Ranked variants of a minibinder against a YgjP-like metallopeptidase domain-containing protein

The target is a YgjP-like metallopeptidase domain-containing protein.

Target sequence: MTWADKDEFKACVHDWAKKLNVEVNHLSLRPMNNKWASCSTNGNLNYNTELLALERDLVEYVIVHELLHFSVPNHGKLWKVLMEAHLGDYQVLEARLKKTGLQDDPIQRGSDL

Starting binder sequence: QPPPEERYNDRELEQAGIAALNLLRENGKKINPEAMLREFFRRAFREELSPEQYKRLYRRFKKVIKKTGFDKYLKEYQ

Folding the sequences together gives this model.
Amino acid sequence: MTWADKDEFKACVHDWAKKLNVEVNHLSLRPMNNKWASCSTNGNLNYNTELLALERDLVEYVIVHELLHFSVPNHGKLWKVLMEAHLGDYQVLEARLKKTGLQDDPIQRGSDL
Amino acid sequence: QPPPEERYNDRELEQAGIAALNLLRENGKKINPEAMLREFFRRAFREELSPEQYKRLYRRFKKVIKKTGFDKYLKEYQ
Repeated sequence: MTWADKDEFKACVHDWAKKLNVEVNHLSLRPMNNKWASCSTNGNLNYNTELLALERDLVEYVIVHELLHFSVPNHGKLWKVLMEAHLGDYQVLEARLKKTGLQDDPIQRGSDL
Repeated sequence: QPPPEERYNDRELEQAGIAALNLLRENGKKINPEAMLREFFRRAFREELSPEQYKRLYRRFKKVIKKTGFDKYLKEYQ
């Protein structure tokens, strides 16, 4: 399952933000190098337009990953438990996302998406 | 360096409460809410905390999760 347009994607982001009680200041979908997503401390979210070509479960992993960083800055035990609670076996999704890859390396190492 | 039970800020504790509440909603009323809260807290925060450190963090966690509406949900089971 893929995305019909940017509006469907943005609605999904806002639905997750509401579910997670996260305030999104600004949401953009734009071309990005070496990243699936980025987030400022002010709640400005940027997602890579290449996500629109990916299956929904992979994209939701990226969405939740970035939104949780509003509150949980590292990938410690709490972050892992939260990801499991919201997405189930998210490590399968993470592995699949790494196989799709961006052309350069940083996101594939899992620190930022 | 803060003590172990102070390493978690209020935003992190709030997210744990939101996750616990979502799990309770998904399970309906099959599960005791207080037991679910304690089990989720144990999974999320179980590390080398003394019994007293654990009690202090749990008490703080419950105060923080009032913002998520969890306290209201617990009252519905009473």

All structures and effects described here come from comparing computed models, and none is measured.

The binder bearing Arg11 to Gln, Glu12 to Val and Gln15 to Ala is predicted to fall far short of the starting design. In the binder's first helix, Arg11 and Gln15 originally hydrogen bond to the backbone of target Phe70 and Leu20, respectively, while Glu12 lies against target Val72 and Leu78. The variant cannot be placed reliably on the target. Its shorter side chains may fail to reach these partners, but no single change can be blamed. The start remains the working design.

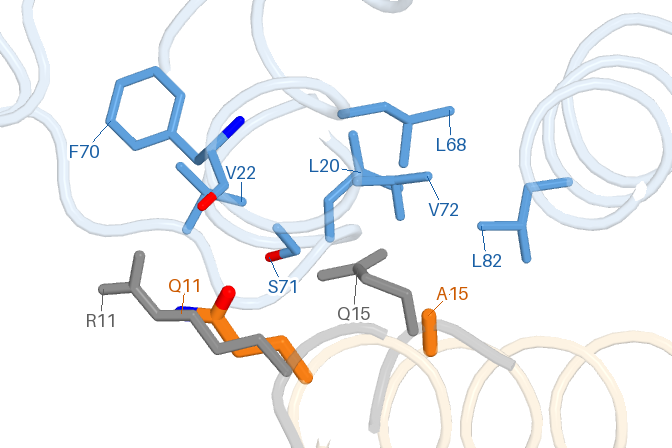
Gln15 to Ala and Arg11 to Gln, overlaid on the earlier pose near target Leu20, Phe70 and Ser71, with old side chains gray, new ones orange and target residues blue. Throughout, dashed lines are the polar contacts of just the one model drawn; some don't hold up in repeat predictions, and the text doesn't count them.

For Arg11 to Trp alone, predicted affinity is sharply down. Arg11 rests against target Ser71 besides bonding to the target backbone, whereas the variant has no dependable binding position. A rigid, bulky ring is probably a poor substitute for a long, flexible hydrogen bond donor, and Arg11 stays.

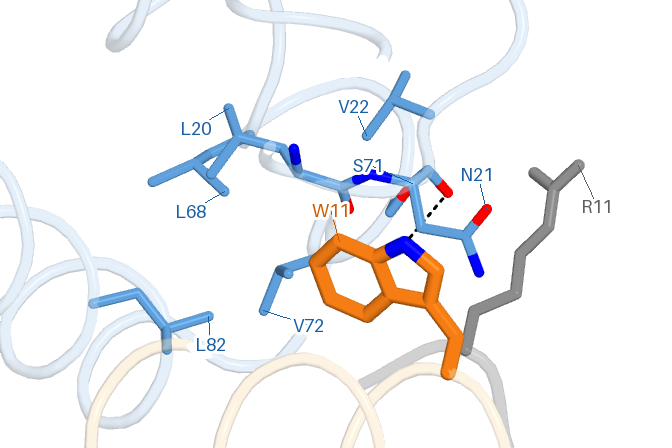
Arg11 to Trp, with target Asn21, Ser71 and Val72.

Pairing Phe40 to Leu with Arg43 to Lys seems to help predicted binding greatly. In the second helix, Leu40 keeps the contact that Phe40 makes with target Val81, and position 43 trades a salt bridge with target Glu84 for contact with that same valine. Binder Ala44 also reaches target Leu78, although Gln15 leaves target Leu82. Slimmer side chains may let this helix settle onto the hydrophobic surface. Their contributions cannot be separated, and both changes enter the working design.

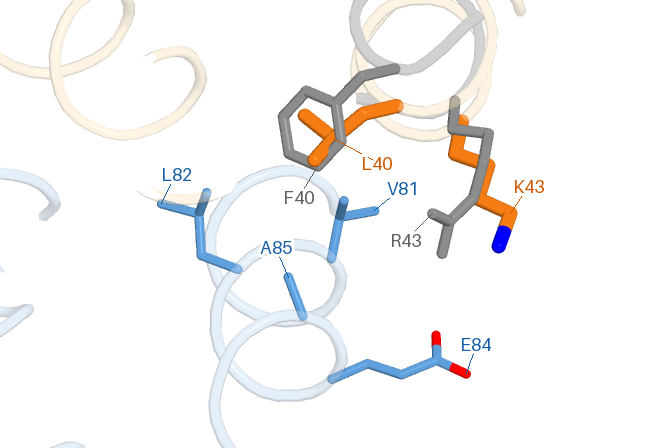
Phe40 to Leu and Arg43 to Lys, with target Val81 and Glu84.

Introduced into the binder, Phe70 to Leu improves the predicted affinity. This position lies in the binder's fourth helix, and neither side chain holds a steady contact with the target. Elsewhere, binder Asn22 gains a hydrogen bond to target His86 as binder Ala19 loses touch with it, suggesting an indirect effect. Leu70 is carried forward.

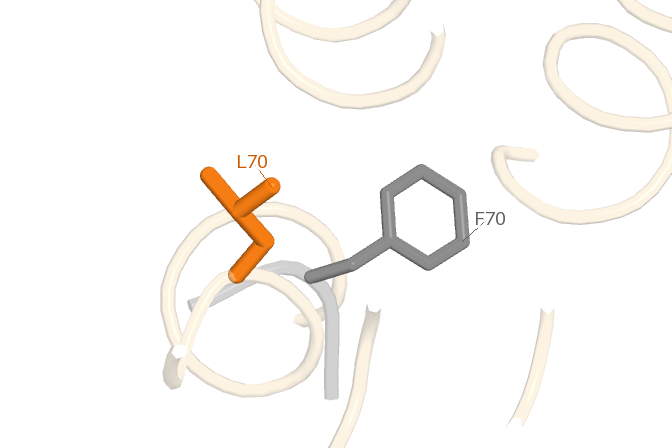
Binder Phe70 to Leu, with no target residue near enough to draw.

The variant carrying Glu14 to Ile and Lys43 to Gly ranks far below the working design in the predictions. It removes the side chains that hydrogen bond to target Asn21 and cover target Val81, and no reliable complex emerges. Glycine may also destabilize the second helix. Either change could be responsible, and neither is kept.

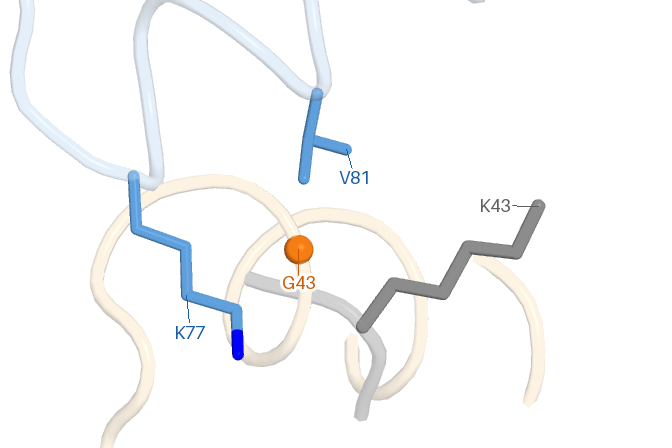
Lys43 to Gly, overlaid on the earlier pose near target Lys77 and Val81.

With Gln15 to Met, computed affinity drops steeply. Gln15 here hydrogen bonds to target Ser71 and the backbone of target Leu20, and touches target Val72. Methionine cannot reproduce those bonds, which may matter in this particular binder, but the variant's placement is too uncertain to show the cause. The working design is unchanged.

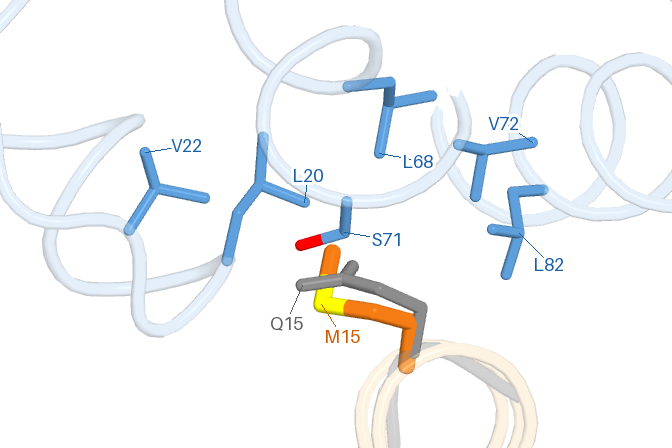
Gln15 to Met, with target Leu20, Ser71 and Val72.

Ala35 to Ser appears to hurt modelled binding and is not adopted. Neither residue at this second-helix position touches the target consistently, so contacts do not explain the result. Serine's weaker preference for helices is one possible cause.

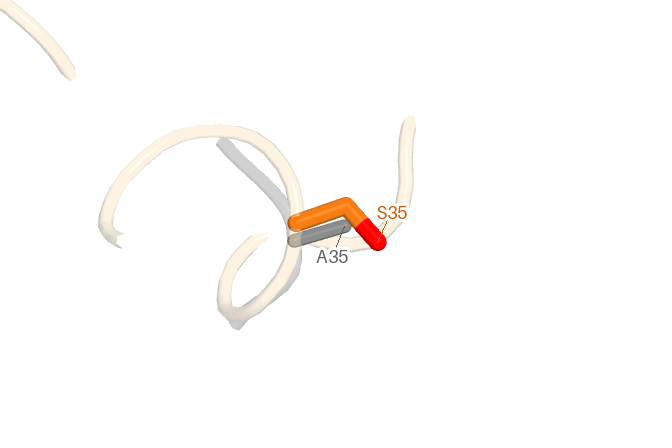
Ala35 to Ser, with no target residue near enough to draw.

Placed in the first helix, Ala16 to Val gives a better predicted affinity. Alanine only grazes target Leu82, while valine brushes both Leu78 and Leu82, and binder Glu48 gains contact with target Lys77. The extra methyl groups plausibly fill a little space beside the two leucines. Val16 joins the working design.

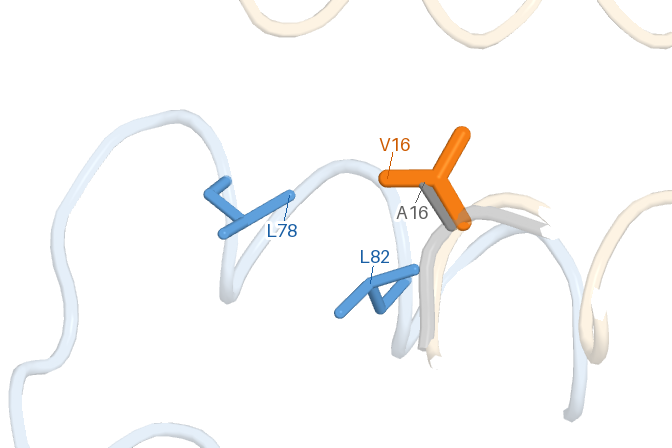
Ala16 to Val, with target Leu78 and Leu82.

The binder bearing Gln15 to Met, now alongside Val16, is predicted to perform like the working design. Met15 retains contact with target Ser71 and Leu82 but gives up the glutamine's hydrogen bonds and its contact with target Leu68. Other contacts shift, with binder Ala19 reaching target His86 and binder Lys43 and Ala44 leaving target Val81. Only Val16 distinguishes this variant from the earlier methionine variant, so its added hydrophobic bulk may make those hydrogen bonds dispensable. This variant is not carried forward.

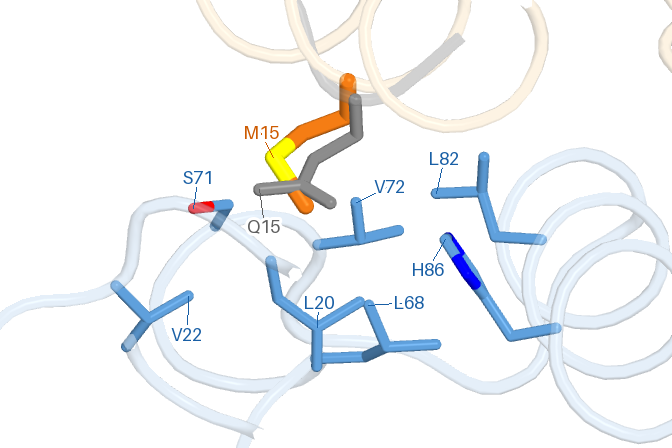
Gln15 to Met, with target Leu68, Ser71 and Leu82.

For Asn9 to Leu together with Phe45 to Leu, predicted affinity is down. Loop position 9 has no lasting target contact either way. In the second helix, Phe45 lies on target Leu78, whereas Leu45 merely skims target Lys77, and binder Glu47 and Glu48 both lose their hold on that lysine. Loss of the ring is the likelier cause, though it is not isolated. Both changes are set aside.

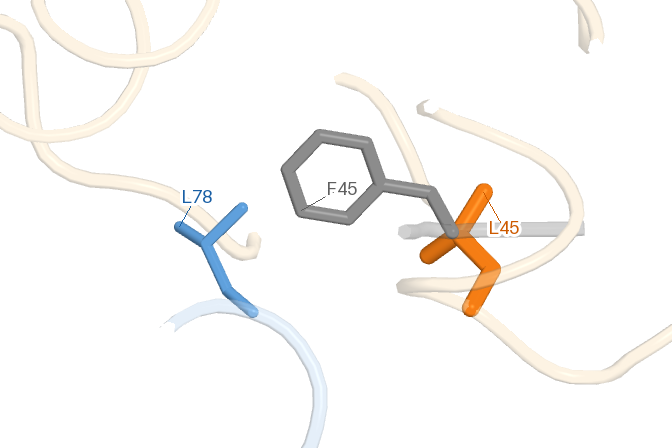
Phe45 to Leu, with target Leu78.

Tyr8 to Trp seems to harm predicted binding severely. This loop residue still meets target Leu78, but binder Gln15 loses target Leu68, and binder Lys43 and Ala44 lose target Val81. Despite new contacts with target Asn21 and Lys77, the larger ring may nudge both helices from their preferred seating. Tyr8 is retained.

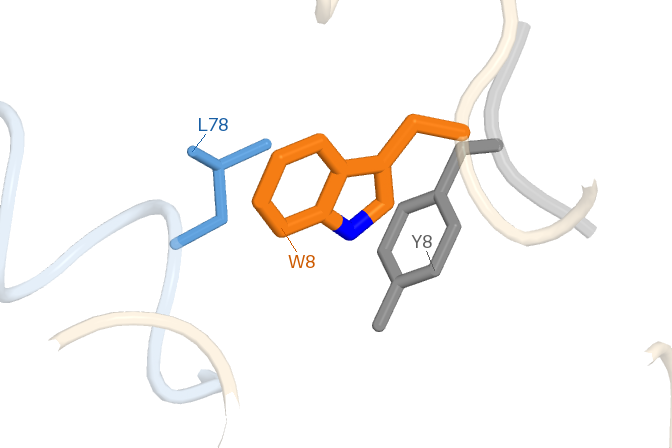
Tyr8 to Trp, with target Leu78.

Introduced together, Asn9 to Ser, Gln15 to Met and Pro33 to Ala raise the computed affinity. Met15 sits against target Leu20 and Ser71 without hydrogen bonds, and binder Arg11, Ile18 and Ala19 gain contacts with target Ser71, Asn21 and His86, respectively. Positions 9 and 33 make no stable target contact. Since Met15 alone is neutral in this background, the gain seems to need at least one of its companions, perhaps because replacing proline steadies the second helix. All three enter the working design.

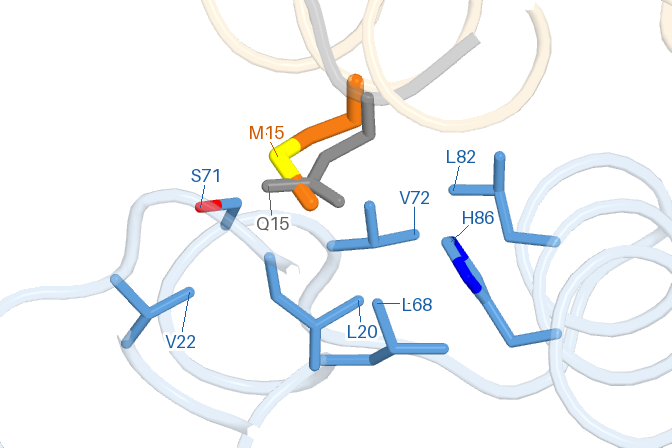
Gln15 to Met, with target Leu20, Ser71 and His86.

The variant with Phe45 to Ile and Glu47 to Gln is expected to underperform the working design. Position 45 loses target Leu78 and position 47 loses its salt bridge with target Lys77, leaving each in only glancing contact with the lysine. Binder Glu48 also parts from it. As with Leu45, this suggests that the ring and the nearby charge pair help hold this end of the helix, though their shares are unknown. Neither change is kept.

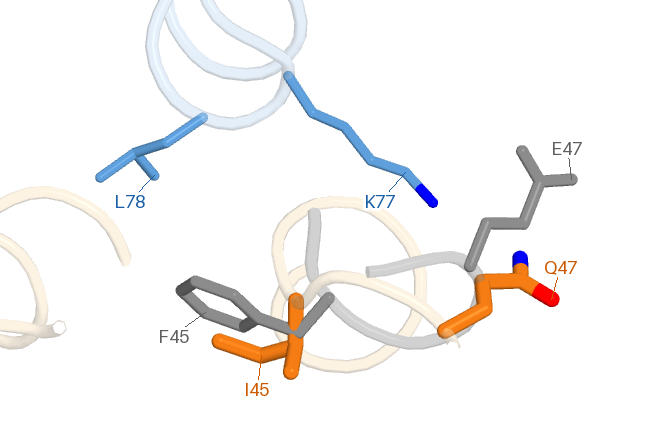
Phe45 to Ile and Glu47 to Gln, with target Lys77 and Leu78.

With Ala19 to Leu and Lys43 to Val, modelled affinity is down by a wide margin. Ala19 normally fits against target His86 and Lys43 against target Val81, but the variant finds no convincing placement. Leucine may crowd a tight spot, while valine is shorter than lysine and less suited to a helix. Both changes are dropped.

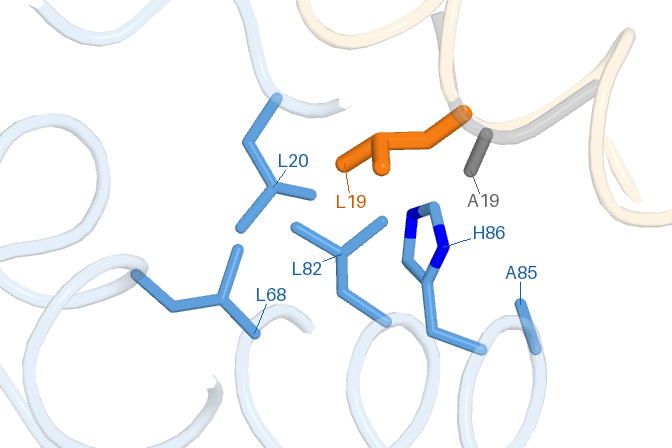
Ala19 to Leu, with target Leu82, Ala85 and His86.

The combination of Tyr8 to Met, Ile18 to Thr and Asn22 to Trp appears to weaken predicted binding greatly. Met8 still touches target Leu78, and Trp22 preserves the contacts with target Lys19 and His86, including a hydrogen bond to the lysine's backbone. Thr18 keeps target Leu20 but loses target Asn21. The damage may lie partly nearby, where binder Glu14 loses its hydrogen bond to Asn21, binder Glu26 its salt bridge with Lys19, and binder Lys43 its contact with target Val81. No change can be singled out, and none is adopted.

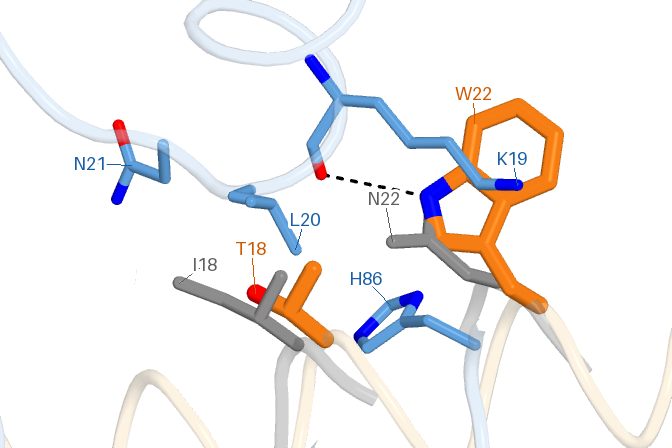
Asn22 to Trp and Ile18 to Thr, with target Lys19, Leu20, Asn21 and His86.

Introduced on its own, Ala19 to Ile leaves predicted affinity badly compromised. Alanine's contact with target His86 gives way to a complex that cannot be modelled with confidence. Together with the leucine variant, this suggests that there is room here for only a small side chain. Ala19 stays.

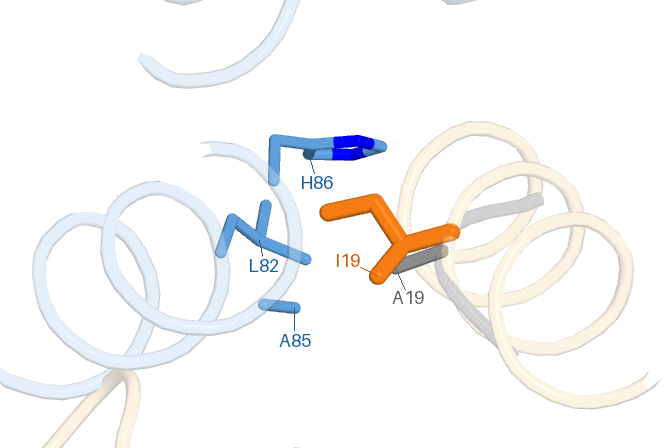
Ala19 to Ile, overlaid on the earlier pose near target Leu82, Ala85 and His86.

The best design overall carries Asn9 to Ser, Gln15 to Met, Ala16 to Val, Pro33 to Ala, Phe40 to Leu, Arg43 to Lys and Phe70 to Leu. It is predicted to bind far better than the start, with a confidently modelled interface.

Final binder sequence: QPPPEERYSDRELEMVGIAALNLLRENGKKINAEAMLRELFRKAFREELSPEQYKRLYRRFKKVIKKTGLDKYLKEYQ

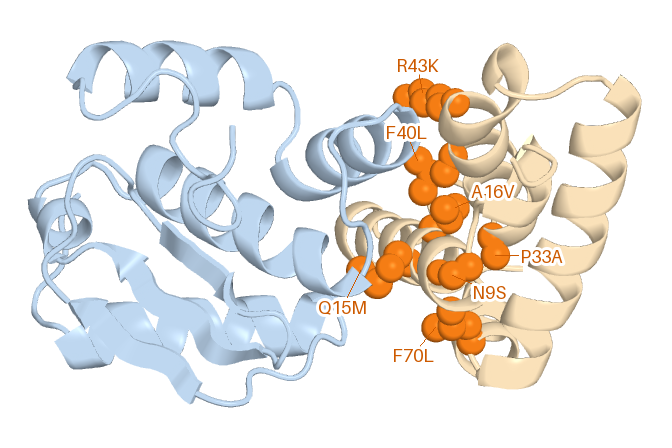
The whole final complex, with the target pale blue, the binder pale orange and side chains that differ from the start as orange spheres.

The predictions favor a binder whose first two helices cover target Leu20, Leu78 and Val81, with polar contacts around them. On the first helix, they favor a long hydrogen bond donor at Arg11, a modest hydrophobic group at Val16 and a small residue at Ala19. Position 15 accepts glutamine, or methionine once Val16 is present. The best model also pairs binder Glu12 with target Val72 and Leu78, Glu14 with target Asn21, Ile18 with target Leu20, and Asn22 and Glu26 with target Lys19, although none of these is tested alone.

On the binder's second helix, the predictions favor Leu40 and Lys43 together near target Val81, an aromatic Phe45 on target Leu78, and an acidic Glu47 opposite target Lys77. The salt bridge to target Glu84 appears expendable. Away from the interface, binder Ala35 and Leu70 are preferred. The predictions disfavor tryptophan at binder positions 8 and 11, bulky branched residues at 19 and, on the evidence of combined changes only, shorter side chains at 11, 12 and 15, glycine or valine at 43, and aliphatic replacements at 45.